Tuning a small helical binder against a truncated hemoglobin

The target is a group 1 truncated hemoglobin from Pseudomonadota, a member of a family of compact heme proteins. Its sequence, possibly just one domain of the protein, is: MSNALKVLLACTLLAGGCAQSVQSPQSLYAELGGQAGIDRIVDGLLWEIAEDAEIRALFADTDIQRFRNKLAEQLCAVSDGPCVYTGDSMRETHRHLAVTSAQFNRLVDDLIRVMERERIATGAQNALLQRLAAMRGDIVAE

The site is a mostly helical surface mixing hydrophobic and charged side chains. The starting binder, an 84-residue miniprotein, meets it mainly through its second helix: SREERIEELRERIEELVEEAKEILEGAEGKVSKDAYNALQDKLDVYKLKANIKAEDPEVSEKILREGVEELKKMFAAAEAEAAA

The predicted pose of the binder on its target:
């Protein structure tokens, strides 16, 4: 019955706005807590960066509020949220920062620490990290 | 008004940044090079954190005010150690 119901839900639900129980699994955006959850993740990440002596210097001349807003847009877009990324391309944005592989790895570790603190489900964390990993070549200086 | 309050906070934030710079300038030559670098690093941390909270000037001002107090304590400790 439950397996048959899952199949029927895929076909019939349909109806009901499709958003909640049927339309497919919740989007990654919803699993991150929507815009409010993404904002908490971004604010937390920036705070972790401020505490991280190995990468803090990358941001010494950065307009932090602009960066914050663009990063939130990026995470919303990457997680299939209702956002359009309006910043420079990832390649253009990182052309001036010269992020090393080691610095990228520290950023990832900091992000994981934030998502754990925000109680983001492990599956959602892994999905986000996998999508961000696909962008690594645009971020890390060669 | 709220706008006047926000402008007052922004002026206080600028004053706190200047006060922090004056602490570092006053410490130069009075503490070890390592202690001076630690003071500079701590100032950089508090400035970055305040900028992260710039859309909430009350929080940003509080961060810098606490940062200035911490710098004063670090300078006093570093100065005492240099004198010993």
């Amino acid at each position: 019955m439950s397996n048959a119901l899952k199949v029927l839900l895929a076909c019939t639900l349909l109806a009901g706005g499709c958003a909640q129980s049927v339309q497919s699994p919740q989007s990654l955006y919803a699993e991150l807590g929507g815009q409010a959850g993404i904002d908490r993740i971004v604010d937390g990440l920036l705070w972790e960066i401020a505490e991280d002596a190995e990468i803090r210097a990358l941001f010494a001349d950065t307009d932090i509020q602009r960066f914050r807003n663009k990063l939130a847009e990026q995470l919303c877009a990457v997680s299939d949220g209702p956002c359009v990324y309006t910043g420079d391309s990832m390649r253009e944005t990182h052309r001036h920062l010269a992020v090393t592989s080691a610095q990228f790895n520290r950023l990832v570790d900091d992000l994981i620490r934030v998502m754990e603190r925000e109680r983001i489900a492990t599956g959602a964390q892994n999905a986000l990290l996998q999508r961000l990993a696909a962008m690594r070549g645009d971020i890390v200086a060669e | 008004s709220r706008e006047e309050r926000i402008e007052e906070l922004r002026e206080r934030i600028e004053e706190l940044v200047e006060e922090a710079k004056e602490i570092l300038e006053g410490a130069e030559g009075k503490v070890s090079k390592d202690a001076y670098n630690a003071l500079q690093d701590k100032l950089d941390v508090y400035k970055l954190k305040a900028n992260i909270k710039a859309e909430d000037p009350e929080v940003s001002e509080k961060i810098l005010r606490e940062g200035v107090e911490e710098l004063k304590k670090m300078f006093a400790a570093a100065e005492a150690e240099a004198a010993a």

No assay stands behind what follows; every structure and every effect on binding is a model's prediction. Each variant is made from, and compared with, the baseline, the best design up to that point. Mutations are always in the binder.

Does K49->E make the binder hold the target more tightly or more loosely than the baseline does?

Prediction: More loosely. Binder K49 packs against target W47, A50 and E51 and forms a salt bridge with that glutamate. The variant has no reliable pose, plausibly because an attraction becomes a repulsion between two acids.

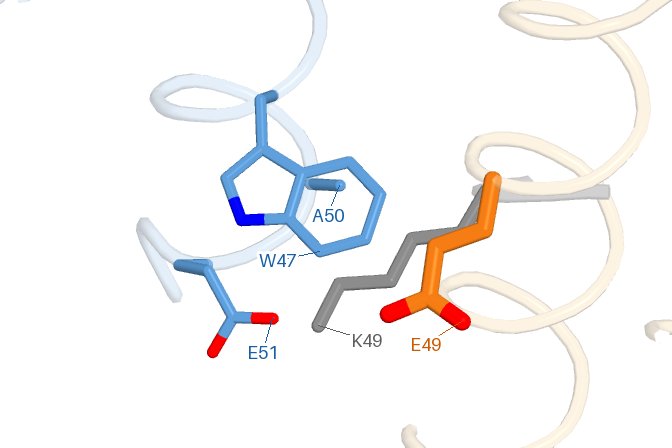
K49->E beside target W47, A50 and E51, with the old side chain gray, the new one orange and the target's residues blue. Throughout, dashed lines are the polar contacts of just the one model drawn; the description keeps to bonds found in a majority of the models.

Is the R10->E variant a stronger binder?

Prediction: No, it binds about as well. Position 10 lies on the binder's first helix, where neither residue makes lasting contact with the target, so the charge reversal probably goes unfelt. The baseline keeps R10.

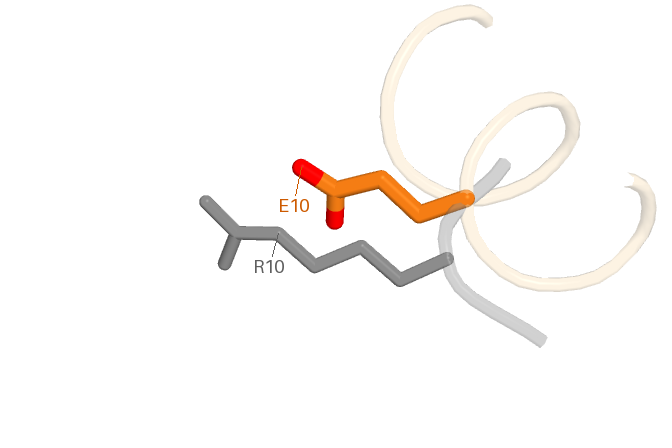
R10->E, with no target residue near enough to be drawn.

Does D44->V raise, lower or preserve binding?

Prediction: It raises it. Binder D44, on the second helix, has no stable partner, whereas valine rests against target R56 and A60, and binder L48 gains a contact with target F59. A nonpolar group likely suits the alanine and the arginine's hydrocarbon stem better than an acid does. V44 joins the baseline.

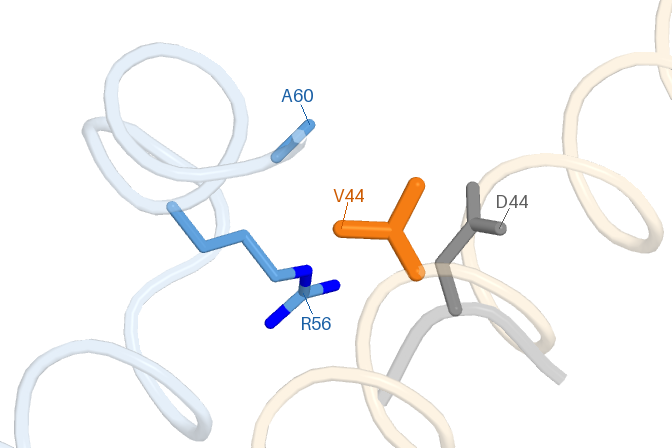
D44->V with target R56 and A60.

Does D41->F reduce the binder's affinity for the target?

Prediction: Yes, sharply. Binder D41 forms a salt bridge with target R56, which phenylalanine cannot do, and the variant finds no convincing placement. This position seems to need a partner for the arginine's charged tip.

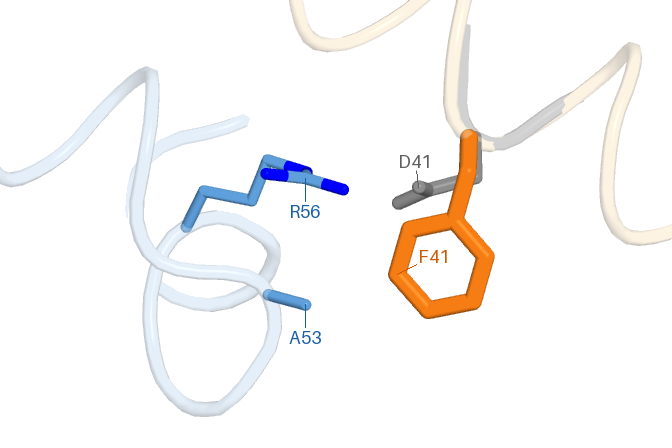
D41->F laid onto the earlier design's pose, with target A53 and R56.

Would V44->M + V45->E + I63->Y bind more tightly or more loosely?

Prediction: Much more loosely. Both binder valines lie against target R56, V44 also meets target A60, and I63 on the binder's third helix only grazes target W47. The variant's pose is uncertain. A longer side chain at 44 or a charge at 45 could spoil the packing, but the three mutations cannot be judged separately.

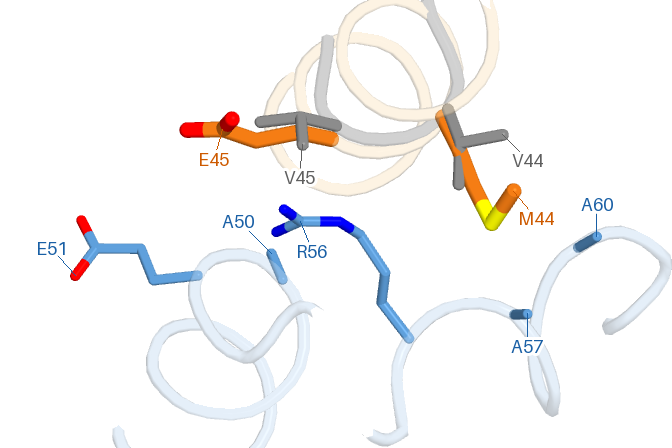
V44->M + V45->E with target A50, E51, R56, A57 and A60.

Is the D34->S + K49->Q + K53->Y variant a stronger binder?

Prediction: No, it is far weaker. Binder D34 has no regular target contact, but both lysines pack against target W47, and K49 pairs with target E51. No dependable pose remains. Losing that salt bridge would fit the K49->E result, though the other mutations may contribute.

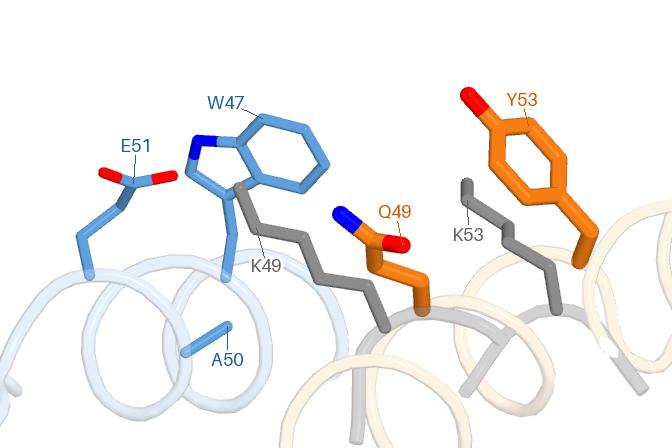
K49->Q + K53->Y with target W47, A50 and E51.

Does L48->I raise, lower or preserve binding?

Prediction: It lowers it. Binder L48 sits among target A50, F59 and I64, and with isoleucine the binder cannot be placed with confidence. The two residues are the same size, but isoleucine branches next to the backbone, so shape appears to matter in this hydrophobic patch.

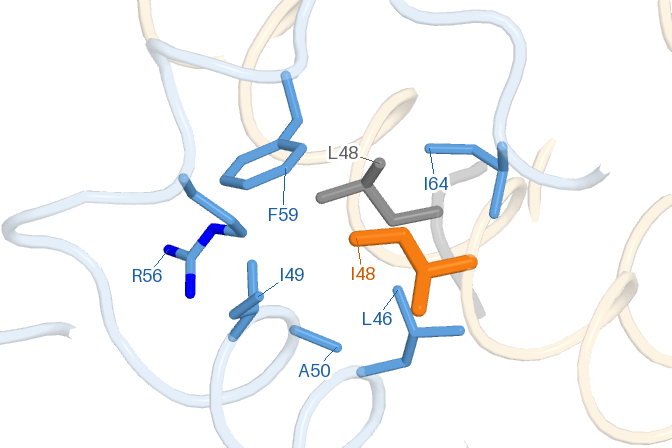
L48->I with target L46, I49, A50, R56, F59 and I64.

Does K49->R + G67->A + E70->R reduce affinity?

Prediction: Yes, it reduces it. Arginine keeps the salt bridge to target E51 but loses the lysine's packing on target W47 and A50. Binder positions 67 and 70, on the third helix, stay clear of the target. The pose shifts, adding contacts such as binder Q40 with target A60, while binder K53 leaves target W47 and binder N51 loses a backbone hydrogen bond to target Q65. Charge alone may be insufficient at 49, although the arginine is not tested by itself.

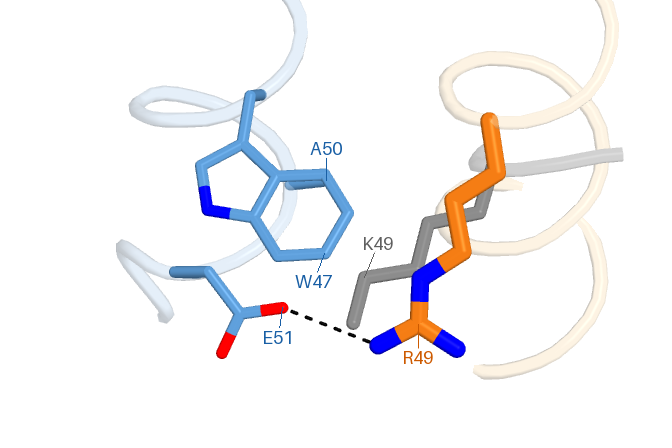
K49->R with target W47, A50 and E51.

Would I52->H bind more tightly or more loosely?

Prediction: More tightly. Binder I52 touches target L46, W47 and I64 and makes a backbone hydrogen bond to target Q65; histidine retains only the tryptophan. As the pose shifts, binder V44 reaches target F59, binder K47 reaches target I64, and binder L48 trades target F59 for I49. Binder N51 loses its hydrogen bond, and binder K53 its tryptophan contact. The previous variant shows a similar rearrangement, so the contacts do not readily explain the gain. H52 enters the baseline.

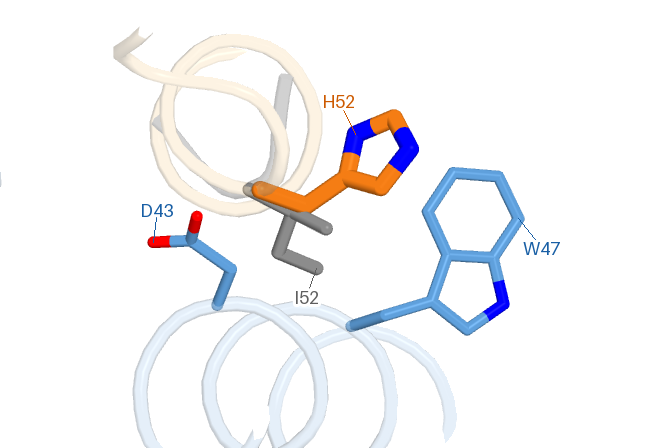
I52->H with target D43 and W47, the old binder laid onto the new pose.

Is the N51->Q variant a stronger binder?

Prediction: No, it is much weaker. Binder N51 lies against target I64 and Q65, and lengthening it by one carbon leaves no trustworthy pose. With histidine next door, there may be too little room for the longer amide.

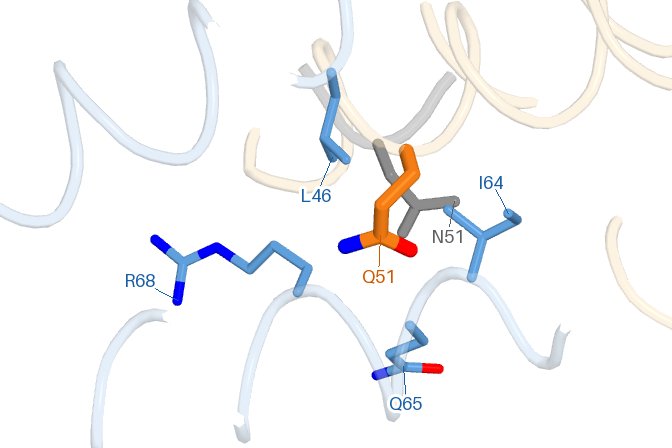
N51->Q with target L46, I64, Q65 and R68.

Does Q40->K + V45->L + H52->A raise, lower or preserve binding?

Prediction: It lowers it greatly. In the baseline, binder Q40 meets target A60, V45 meets target R56 and H52 meets target W47. The variant does not settle into a clear pose. Lysine brings a positive charge toward the arginine's end of the site, which might hurt, but no single mutation can be blamed.

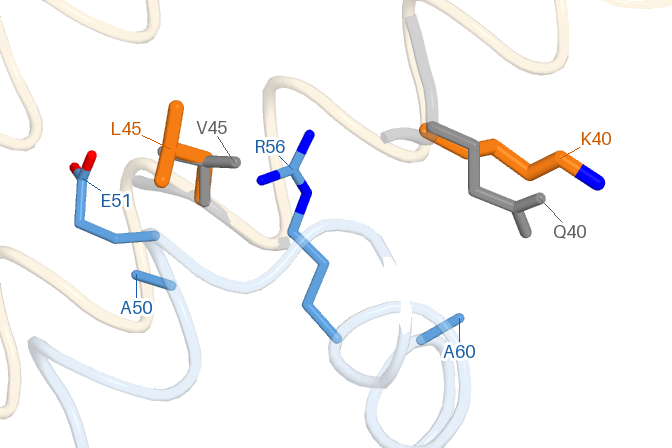
Q40->K + V45->L laid onto the earlier design's pose, with target A50, E51, R56 and A60.

Does V45->L alone reduce affinity?

Prediction: Yes, severely. Binder V45 packs against target R56, and with leucine the placement becomes unreliable. The extra bulk may not fit as this baseline sits on the target.

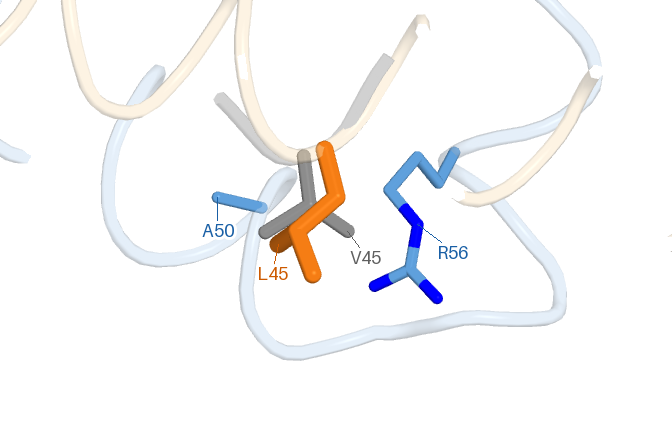
V45->L with target A50 and R56.

Would V45->L + L48->I + K49->Y bind more tightly or more loosely?

Prediction: Far more loosely, with no credible pose. Two of these mutations have already fared poorly alone. The third removes the binder lysine that packs on target W47 and A50 and pairs with target E51, so the central stretch of the helix is probably disturbed at several points.

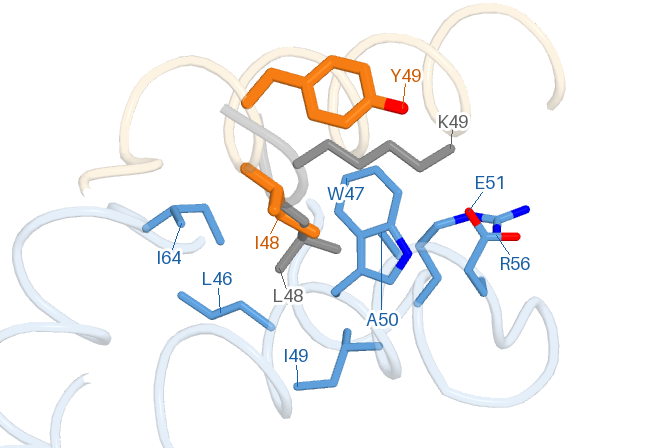
L48->I + K49->Y with target L46, W47, I49, A50, E51, R56 and I64.

Is the V45->L + N51->Q + H52->A variant a stronger binder?

Prediction: Yes, far stronger. Binder L45 keeps the contact with target R56. Binder Q51 holds target I64 and Q65, as asparagine does, and extends to target L46 and R68. Binder A52 touches target L46 as well as W47, and binder K53 returns to the tryptophan.

V45->L and N51->Q are each predicted to be very damaging alone, so the gain depends on the combination. Perhaps the small alanine lets the helix settle in a way that accommodates both longer side chains. Alanine is no cure by itself, since the earlier variant with K40, L45 and A52 does badly. All three mutations pass into the baseline.

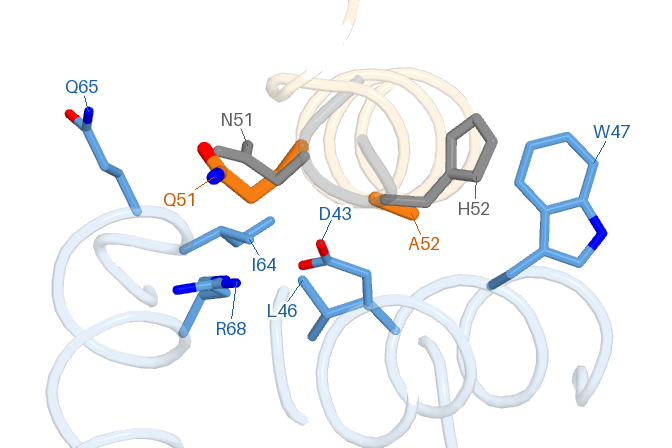
N51->Q + H52->A with target D43, L46, W47, I64, Q65 and R68.

Does L48->A raise, lower or preserve binding?

Prediction: It lowers it steeply. Binder L48 packs on target I49, A50 and I64. Alanine keeps target A50 and picks up L46 but reaches neither isoleucine, probably leaving a gap in the middle of the interface.

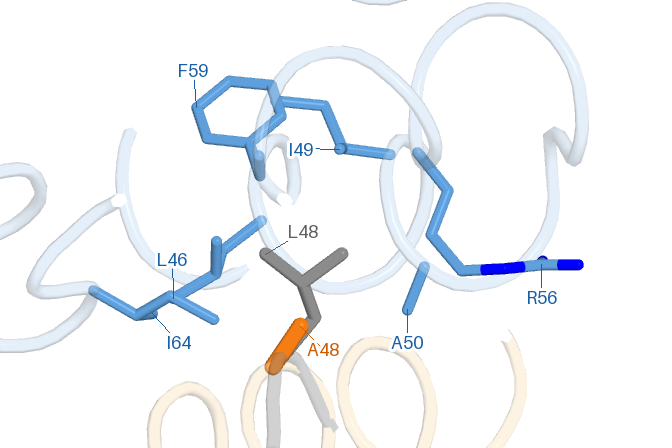
L48->A with target L46, I49, A50, R56, F59 and I64.

Does L48->V reduce affinity?

Prediction: Yes, though less than alanine does. Valine touches target L46, A50 and I64 but misses I49. Binder K47 also loses target I64, while binder I63 gains target W47. Taken with the alanine and isoleucine results, this suggests that the patch needs both leucine's reach and its shape.

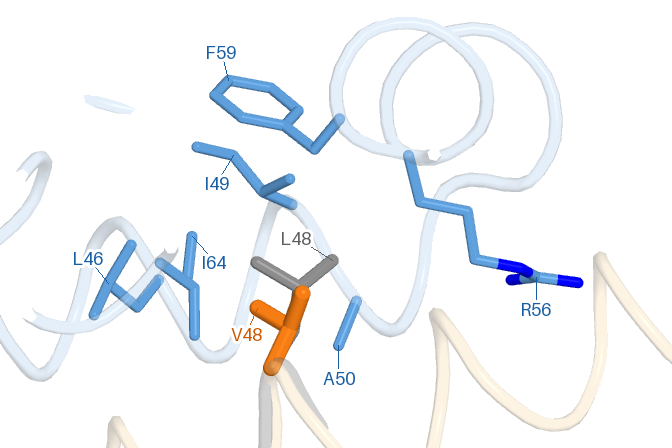
L48->V with target L46, I49, A50, R56, F59 and I64.

Would Q40->L + V44->I + K53->L bind more tightly or more loosely?

Prediction: Much more loosely. Binder position 40 loses its contact with target A60, while I44 still packs on target R56, F59 and A60, and L53 on target W47. One lost contact hardly explains so large a drop, and the responsible mutation is unknown.

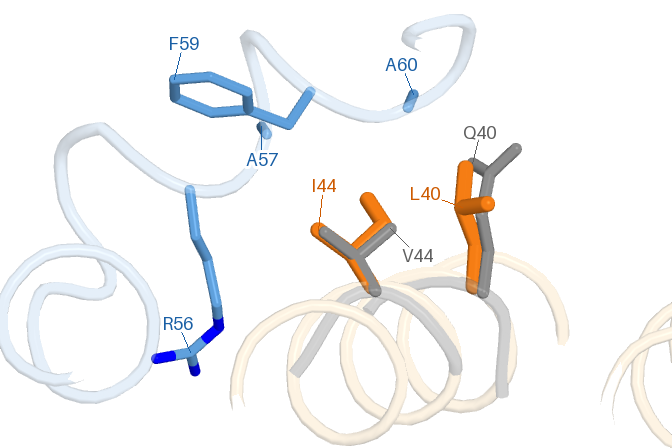
V44->I + Q40->L with target R56, A57, F59 and A60.

The best design overall differs from the start by D44->V + V45->L + N51->Q + I52->A. It is predicted to bind far better, and its modelled interface is confident. Its sequence is: SREERIEELRERIEELVEEAKEILEGAEGKVSKDAYNALQDKLVLYKLKAQAKAEDPEVSEKILREGVEELKKMFAAAEAEAAA

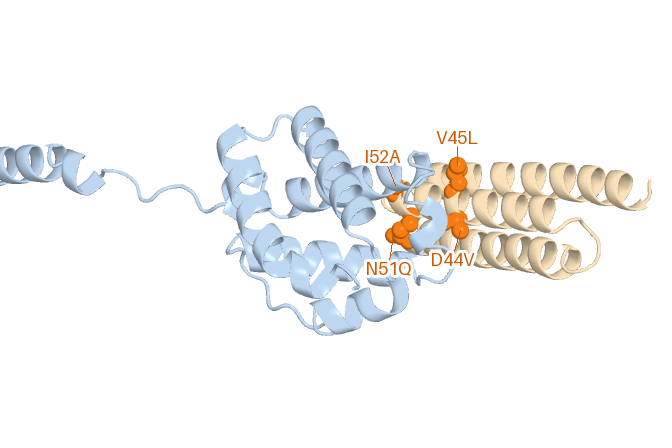
The final complex, with the target pale blue, the binder pale orange and the side chains that differ from the start as orange spheres.

The predictions favor a binder that presents one helix, with a hydrophobic middle flanked by two salt bridges. At the center, they favor leucine at binder 48 against target I49, A50 and I64, and valine at binder 44 against target R56, F59 and A60. On either side, they favor aspartate at binder 41 for target R56 and lysine at binder 49 for target E51, the lysine also packing on target W47.

Binder L45, Q51 and A52 are favored as a set: leucine against target R56, a long amide reaching target L46, I64, Q65 and R68, and a small residue beside target L46 and W47. Binder Q40, K47 and K53 add contacts whose individual worth is untested, as is the effect of binder E55 lying near the like-charged target D43.

The predictions argue against giving up either salt bridge, shortening or reshaping binder L48, and introducing L45 or Q51 singly while histidine occupies position 52.